# Side-chain swaps in a minibinder against an Actinoplanes flavin reductase

The target was a flavin reductase from Actinoplanes, possibly a single domain of it: MLQPRTEHRYVRPSWNCLRCGDPWPCARARADLVEQFDPADIPLTAYLSAALFEALNDHVVRSLPVPSDLHDRILGWVRDHQP

The starting design was a 94-residue minibinder: DFLEIFLELFKEAKKIKAELAKAAKKAAKSGSKEDKRNVKKSISDLHSLAIKLVSLVEKENGDGDEEIEKMIQKLIRDFRKLLKELVKEFAKKQ

The predicted pose of the binder on its target:
């Protein structure tokens, strides 16, 4: 319900797009998300935040360095889709 | 001291979670843009703090104390649960 309806979903633990291999959310995933959710409302931010925390946990469990751009990649793009 | 800093950040994270739950309840009642913006601000504060906690543990050895890692994992799990509940609650209003 609250995920992109396309095959452009993230794959754990890499957090790359299943379909195209780009870092998630890829361009298509971003487009699908803003079609489903109003970026000014809470649901999109809350969904992406839950994904961010899941990605952070994956890095902790695997003892991998957290990418410095992880927050900007998952959440920062939303301000570019503001009305 | 690492442990002192970690426990202080962990305590602050639980405080922000409570503030987020409170802000979400207010926004659900009012529906106002201002209250929704405050919820998103609280979520942003939560991101910043969670990243600091994970980075602090990573800096100490990349694989710190097992109990500390379990505390972080539980905290993250609790945050994700709250956020998923927010998605469901606010998506129904559309």
């Amino acid at each position: 319900m609250l995920q992109p309806r396309t095959e452009h979903r993230y794959v754990r633990p890499s957090w790359n797009c299943l379909r195209c291999g780009d870092p998630w959310p890829c361009a298509r995933a971003r487009a699908d998300l803003v079609e489903q959710f109003d970026p000014a409302d809470i649901p999109l931010t809350a969904y992406l935040s839950a994904a961010l925390f899941e990605a952070l946990n994956d890095h902790v469990v695997r003892s991998l360095p957290v990418p410095s751009d992880l927050h900007d990649r998952i959440l920062g793009w939303v301000r570019d889709h503001q009305p | 001291d690492f442990l002192e800093i970690f426990l202080e950040l962990f305590k602050e994270a639980k405080k922000i979670k409570a503030e987020l739950a409170k802000a979400a309840k207010k926004a659900a009642k009012s529906g106002s843009k201002e209250d929704k913006r405050n919820v998103k601000k609280s979520i942003s504060d939560l991101h910043s703090l969670a990243i600091k906690l994970v980075s602090l543990v990573e800096k100490e050895n990349g694989d710190g104390d097992e109990e500390i890692e379990k505390m972080i994992q539980k905290l993250i799990r609790d945050f994700r649960k709250l956020l998923k509940e927010l998605v469901k609650e606010f998506a129904k209003k559309q």

The site was mostly helical. It ran from target residues D41, I42 and P43, through A46, S49 and F53, to L56, N57 and V60, with H71 and several loop residues alongside. The binder covered it with its second and third helices, and formed salt bridges from K36 to target D41 and from R80 to target E54.

Every structure and outcome here was computed, and none was measured in an assay. Each mutant carried one swap in the running best, which at first was the starting design.

## F90Y

Binder F90, on the third helix, rested against target I42 and P43. For the F90Y mutant, the predicted strength of binding shrank. Tyrosine kept I42 but lost P43, and elsewhere binder H47 lost its hydrogen bond to target H71. The added hydroxyl may have suited this nonpolar patch poorly, and the swap was dropped.

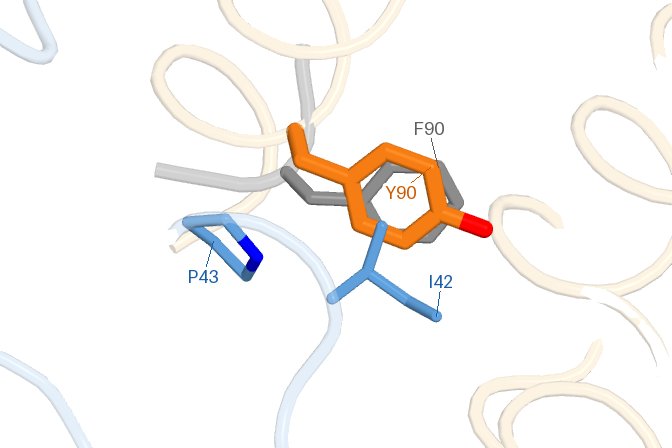
F90Y beside target I42 and P43, with the old side chain in gray, the new one in orange and the target's residues in blue. The close-ups each come from a single predicted structure, whose polar contacts are dashed; the discussion ignores those that don't recur across predictions.

## F90W

The same phenylalanine, over target I42 and P43, was next changed to tryptophan. Compared with the running best, F90W was predicted to reduce affinity for the target. The larger ring still reached both residues, but binder L83 and V87 lost touch with target A46 and Y47, respectively. Although new contacts appeared elsewhere, the extra bulk probably shifted the third helix. F90 stayed.

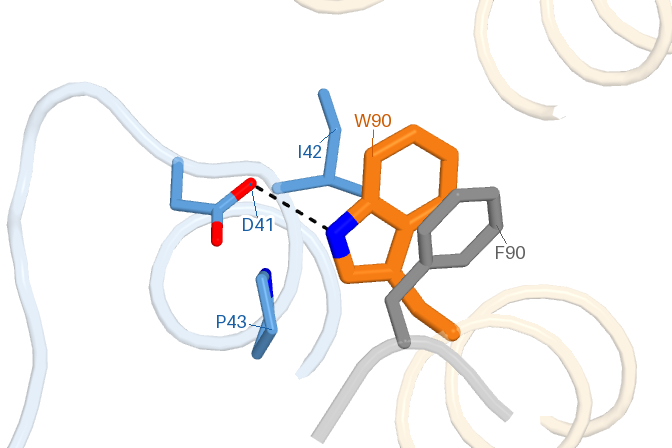
F90W with target D41, I42 and P43.

## L86Y

Binder L86, on the third helix, only grazed target A46. In terms of predicted binding, L86Y was a large step backward from the running best. The mutant could not be placed reliably on the target, so its contacts were unknown. Tyrosine may have been too large for the space, and leucine was retained.

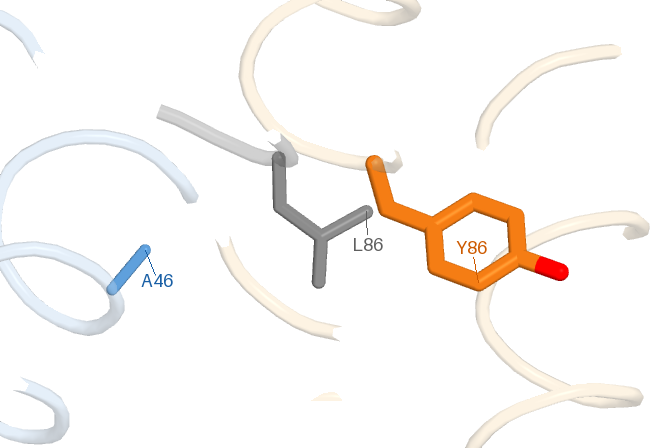
L86Y near target A46.

## V54A

Binder V54, on the second helix, lay against target V60. With V54A, the complex was expected to form less readily. Alanine only brushed target V60 and V66, suggesting that a lone methyl group was too short to fill this hydrophobic spot. The swap was discarded.

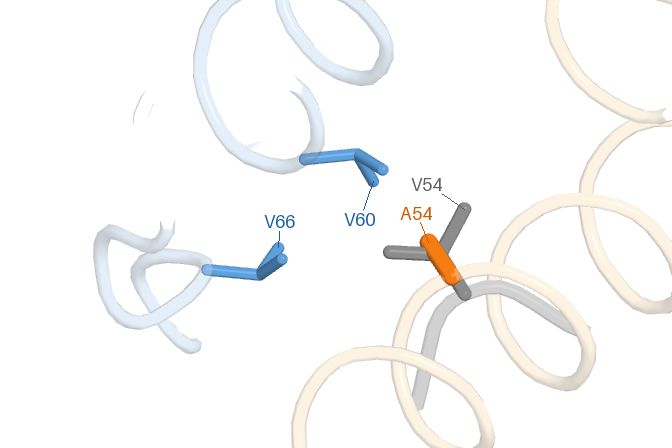
V54A with target V60 and V66.

## V39M

Binder V39, on the second helix, touched target I42. For the V39M mutant, the computed strength of binding fell sharply. No dependable model of the complex emerged. Methionine is also nonpolar, so its greater length was a plausible cause, and valine remained.

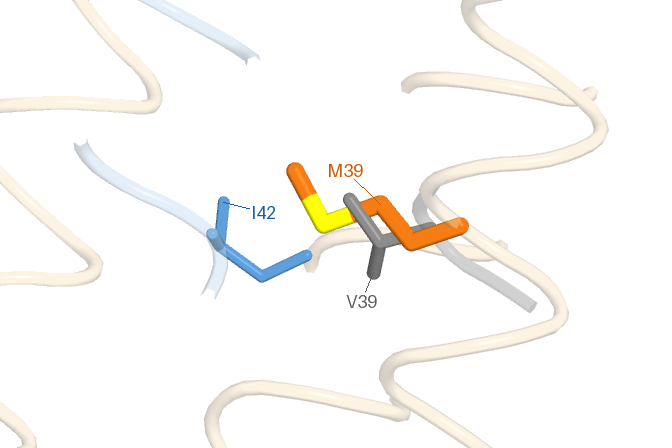
V39M next to target I42.

## I51V

Binder I51, on the second helix, met target L56 and H71. Relative to the running best, I51V was predicted to lower affinity. Valine, one carbon smaller, held L56 but no longer reached H71. That lost reach probably outweighed the contacts gained elsewhere, such as that of binder V54 with target V66. I51 was kept.

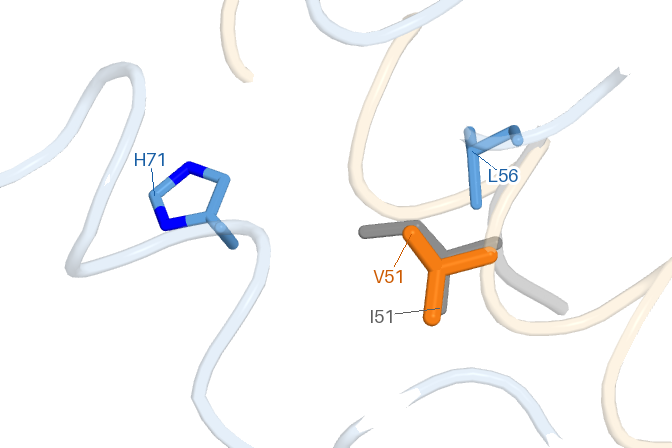
I51V with target L56 and H71.

## F90M

This swap put methionine in place of the binder ring that covered target I42 and P43. For predicted binding, F90M was a major setback from the running best. Methionine touched only I42, and binder V87 came away from target A46 and Y47. A flexible chain seemed a poor substitute for a flat ring, which can lie broadly against a proline. The mutant was set aside.

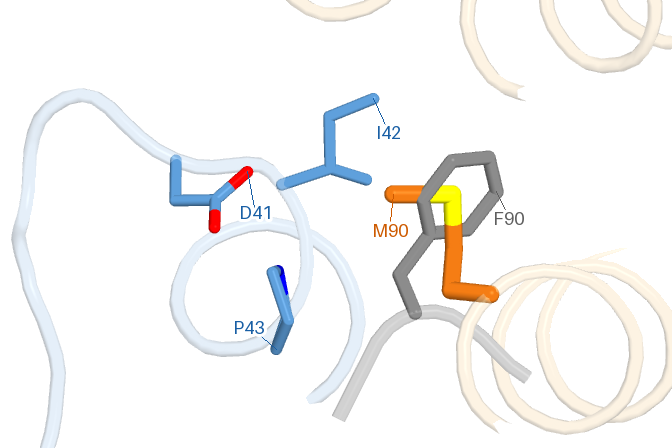
F90M with target D41, I42 and P43.

## L83A

Binder L83, on the third helix, sat among target A46, S49, A50 and F53. After L83A, the complex was expected to form far less readily. The modelled binding position was too uncertain to yield contacts. Trimming the leucine presumably left a hollow in the middle of the interface, and the swap was not adopted.

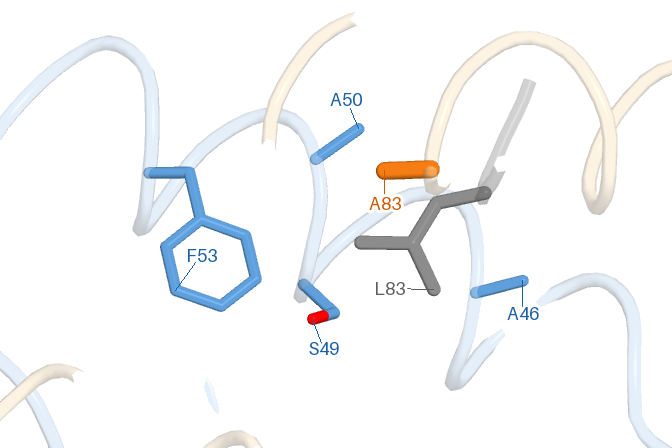
L83A, laid onto the earlier design's pose, with target A46, S49, A50 and F53.

## L46D

Binder L46, on the second helix, leaned on target F53. For the L46D mutant, the predicted strength of binding dropped steeply, and no trustworthy arrangement of the complex was found. Aspartate holds its charge close to the backbone and favors helices only weakly, and either trait could have been costly beside F53. The starting design remained the running best.

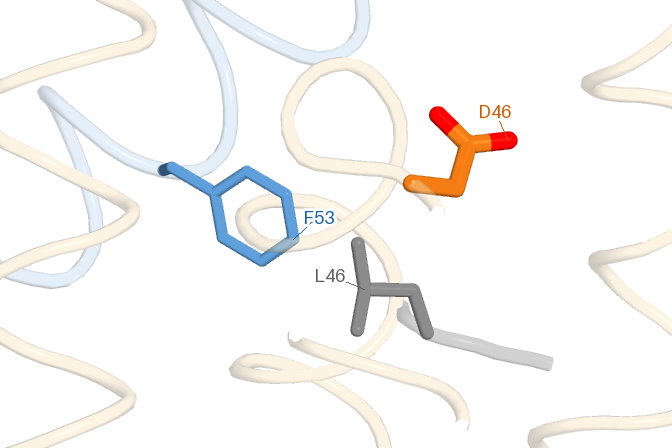
L46D, laid onto the earlier design's pose, beside target F53.

## H47I

Binder H47, on the second helix, made hydrogen bonds to target S49 and H71 and also contacted L52, F53 and L75. Compared with the running best, H47I was predicted to enhance affinity for the target. Isoleucine gave up the hydrogen bonds and L75 but still touched S49, L52, F53 and H71.

A polar group must shed water to enter an interface, and its hydrogen bonds do not always repay that cost. This largely hydrophobic pocket probably suited a nonpolar side chain better. The H47I mutant became the running best.

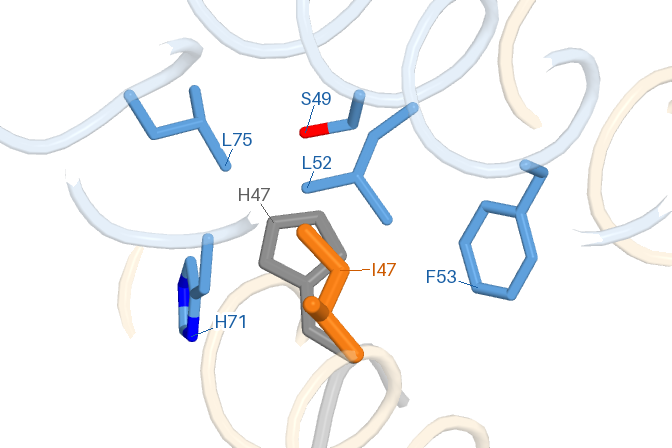
H47I among target S49, L52, F53, H71 and L75.

## E69A

Binder E69, on the third helix, had no lasting contact with the target. In terms of predicted binding, E69A was neither a gain nor a loss relative to the running best. Alanine made only glancing contact with target V60, so the position appeared to be peripheral. The swap was not carried forward.

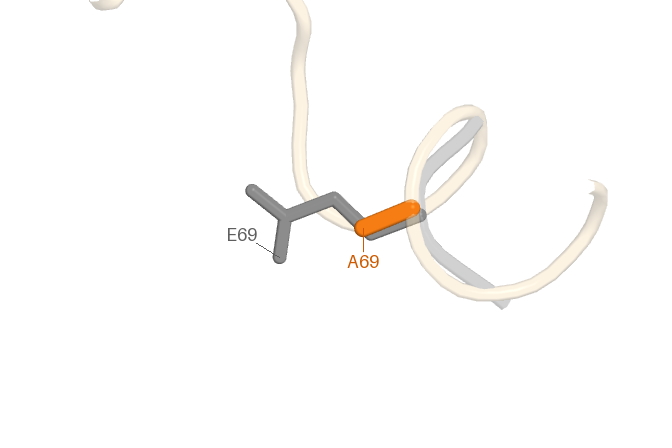
E69A, with no target residue close enough to be drawn.

## Q73R

In the running best, binder Q73 on the third helix touched target V60. With Q73R, the complex was expected to form about as readily. Arginine kept that contact and gained no salt bridge, so the nonpolar stem of either side chain may have been sufficient. Glutamine stayed.

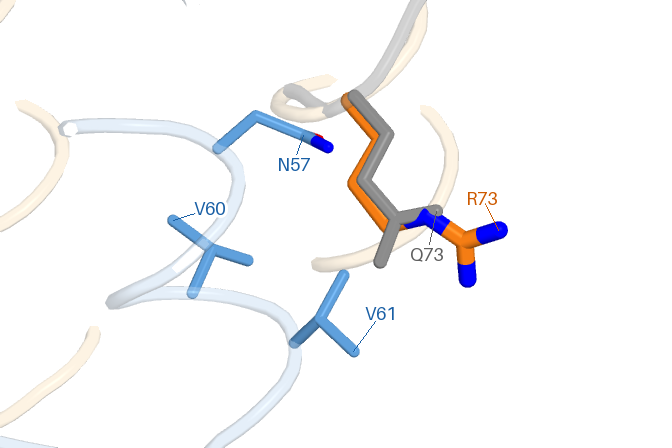
Q73R with target N57, V60 and V61.

## K88I

Binder K88, on the third helix, did not consistently engage the target. For the K88I mutant, the predicted strength of binding persisted at about the same level. Isoleucine did reach target L2, but a contact with a residue near the chain's end, which may be mobile, apparently added little. The running best was unchanged.

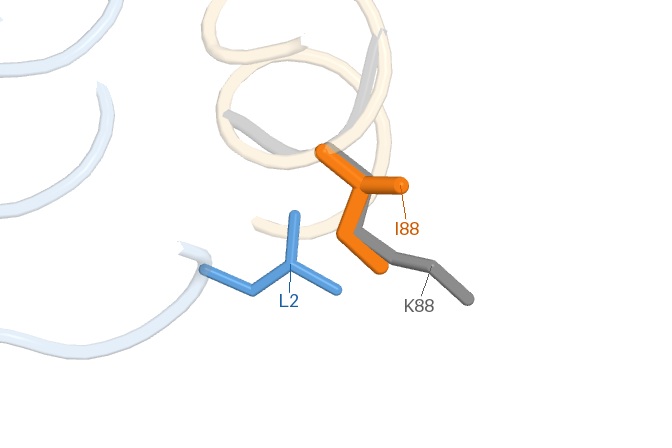
K88I beside target L2.

## F90L

Binder F90 still lay over target I42 and P43 when it was swapped for leucine. Compared with the running best, F90L was predicted to reduce affinity greatly. Leucine lost P43, and binder V87 lost target A46 and Y47, although binder L86 picked up target I42. The resemblance to F90M suggested that hydrophobicity alone could not replace the ring, and F90 was again retained.

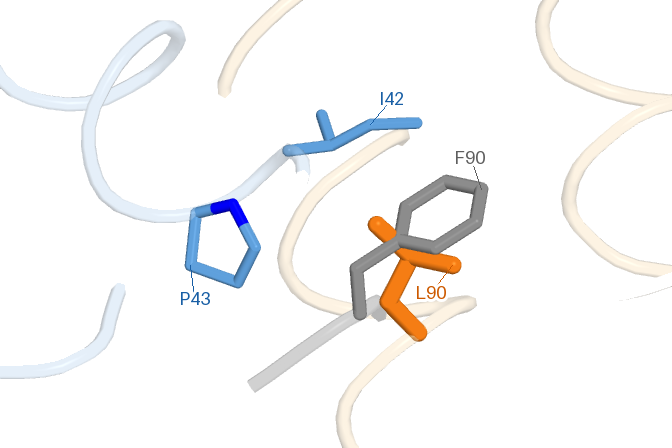
F90L with target I42 and P43.

## V54Y

Binder V54 now contacted both V60 and V66 of the target. In predicted binding, V54Y was a step backward from the running best. Tyrosine kept these neighbors and added a hydrogen bond to the backbone of target L64, but binder L46 lost target F53. The large ring may have nudged the second helix out of place. With alanine also disfavored, a medium size seemed to fit, and valine stayed.

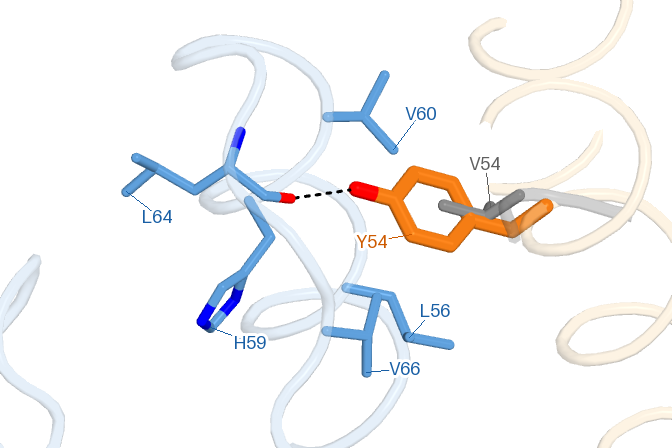
V54Y with target L56, H59, V60, L64 and V66.

## F79L

Binder F79, on the third helix, bore against target F53. After F79L, the complex was expected to form about as readily as before. Leucine maintained the contact, though binder L46 lost its own with F53. An aromatic ring seemed unnecessary at this position, but the swap brought no clear advantage and was left out.

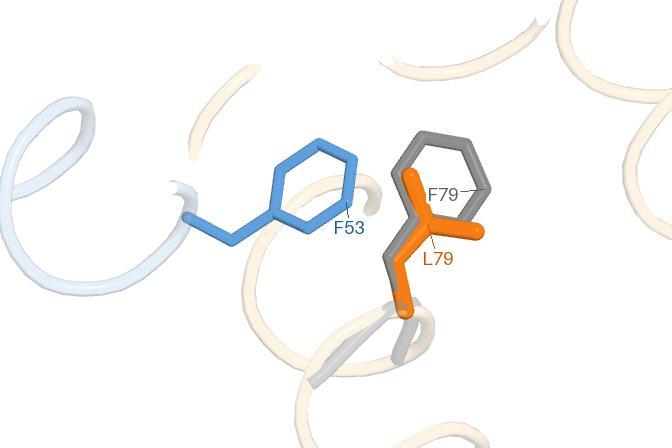
F79L against target F53.

## L46E

Binder L46, in contact with target F53, was changed to glutamate. For the L46E mutant, the computed strength of binding held roughly steady. Glutamate scarcely reached F53, so the leucine's contact appeared dispensable, and negative charge alone could not readily explain L46D. Glutamate is longer than aspartate and better suited to a helix, which may account for the difference, although only L46E was tested alongside H47I. Leucine was kept.

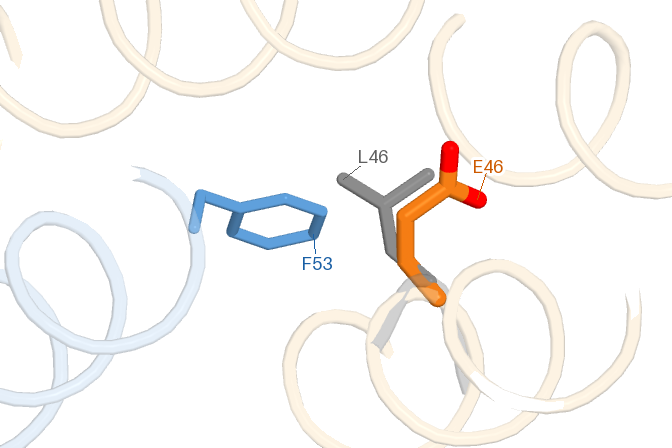
L46E near target F53.

## I76L

Binder I76, on the third helix, touched target F53, L56 and N57. Compared with the running best, I76L was predicted to enhance affinity. Leucine kept L56 and N57 but left F53. Binder Q73 gained target N57 and V61, and binder L83 regained target A46, while binder I47 lost target S49 and binder R80 lost target F53.

These mixed changes gave no single explanation. Leucine branches farther from the backbone than isoleucine and favors helices more, so it may have let the third helix settle better. This mutant became the running best.

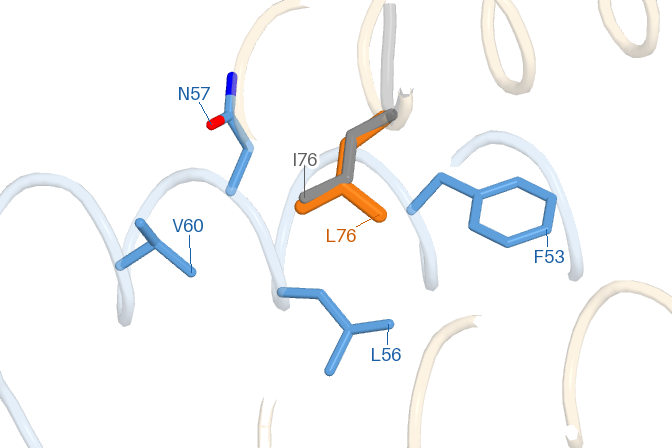
I76L with target F53, L56, N57 and V60.

## The final design

The best design overall combined H47I and I76L: DFLEIFLELFKEAKKIKAELAKAAKKAAKSGSKEDKRNVKKSISDLISLAIKLVSLVEKENGDGDEEIEKMIQKLLRDFRKLLKELVKEFAKKQ

Its interface was modelled with confidence, and it was predicted to bind far better than the starting design.

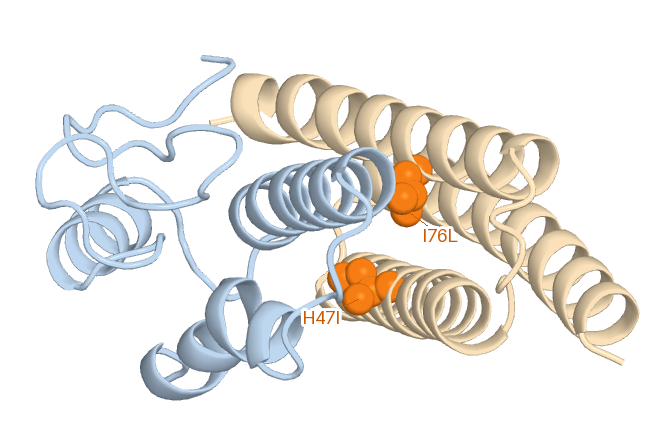
The final complex, with the target in pale blue, the binder in pale orange and the side chains that differ from the start as orange spheres.

## What the target wants from a binder

The predictions favored closely fitted nonpolar side chains around target F53 and L56. On the binder, that meant isoleucine over histidine at 47, leucine over isoleucine at 76, leucine over alanine at 83 and isoleucine over valine at 51. Against target V60, valine at binder position 54 did better than a smaller or a larger residue.

At target I42 and P43, the predictions favored phenylalanine at binder position 90, where other aromatic residues were worse and nonaromatic ones far worse. Binder V39 and L86 were best left alone, as the longer or bulkier replacements tried there fared very poorly. The salt bridges from binder K36 and R80 remained in the final model, but their value was never tested.

Binder positions 69, 73, 79 and 88 tolerated the swaps tried, and position 46 accepted glutamate but not aspartate. Overall, the predictions argued against trimming well-seated side chains, crowding snug positions, or choosing a polar residue on a hydrophobic patch merely because it could form a hydrogen bond.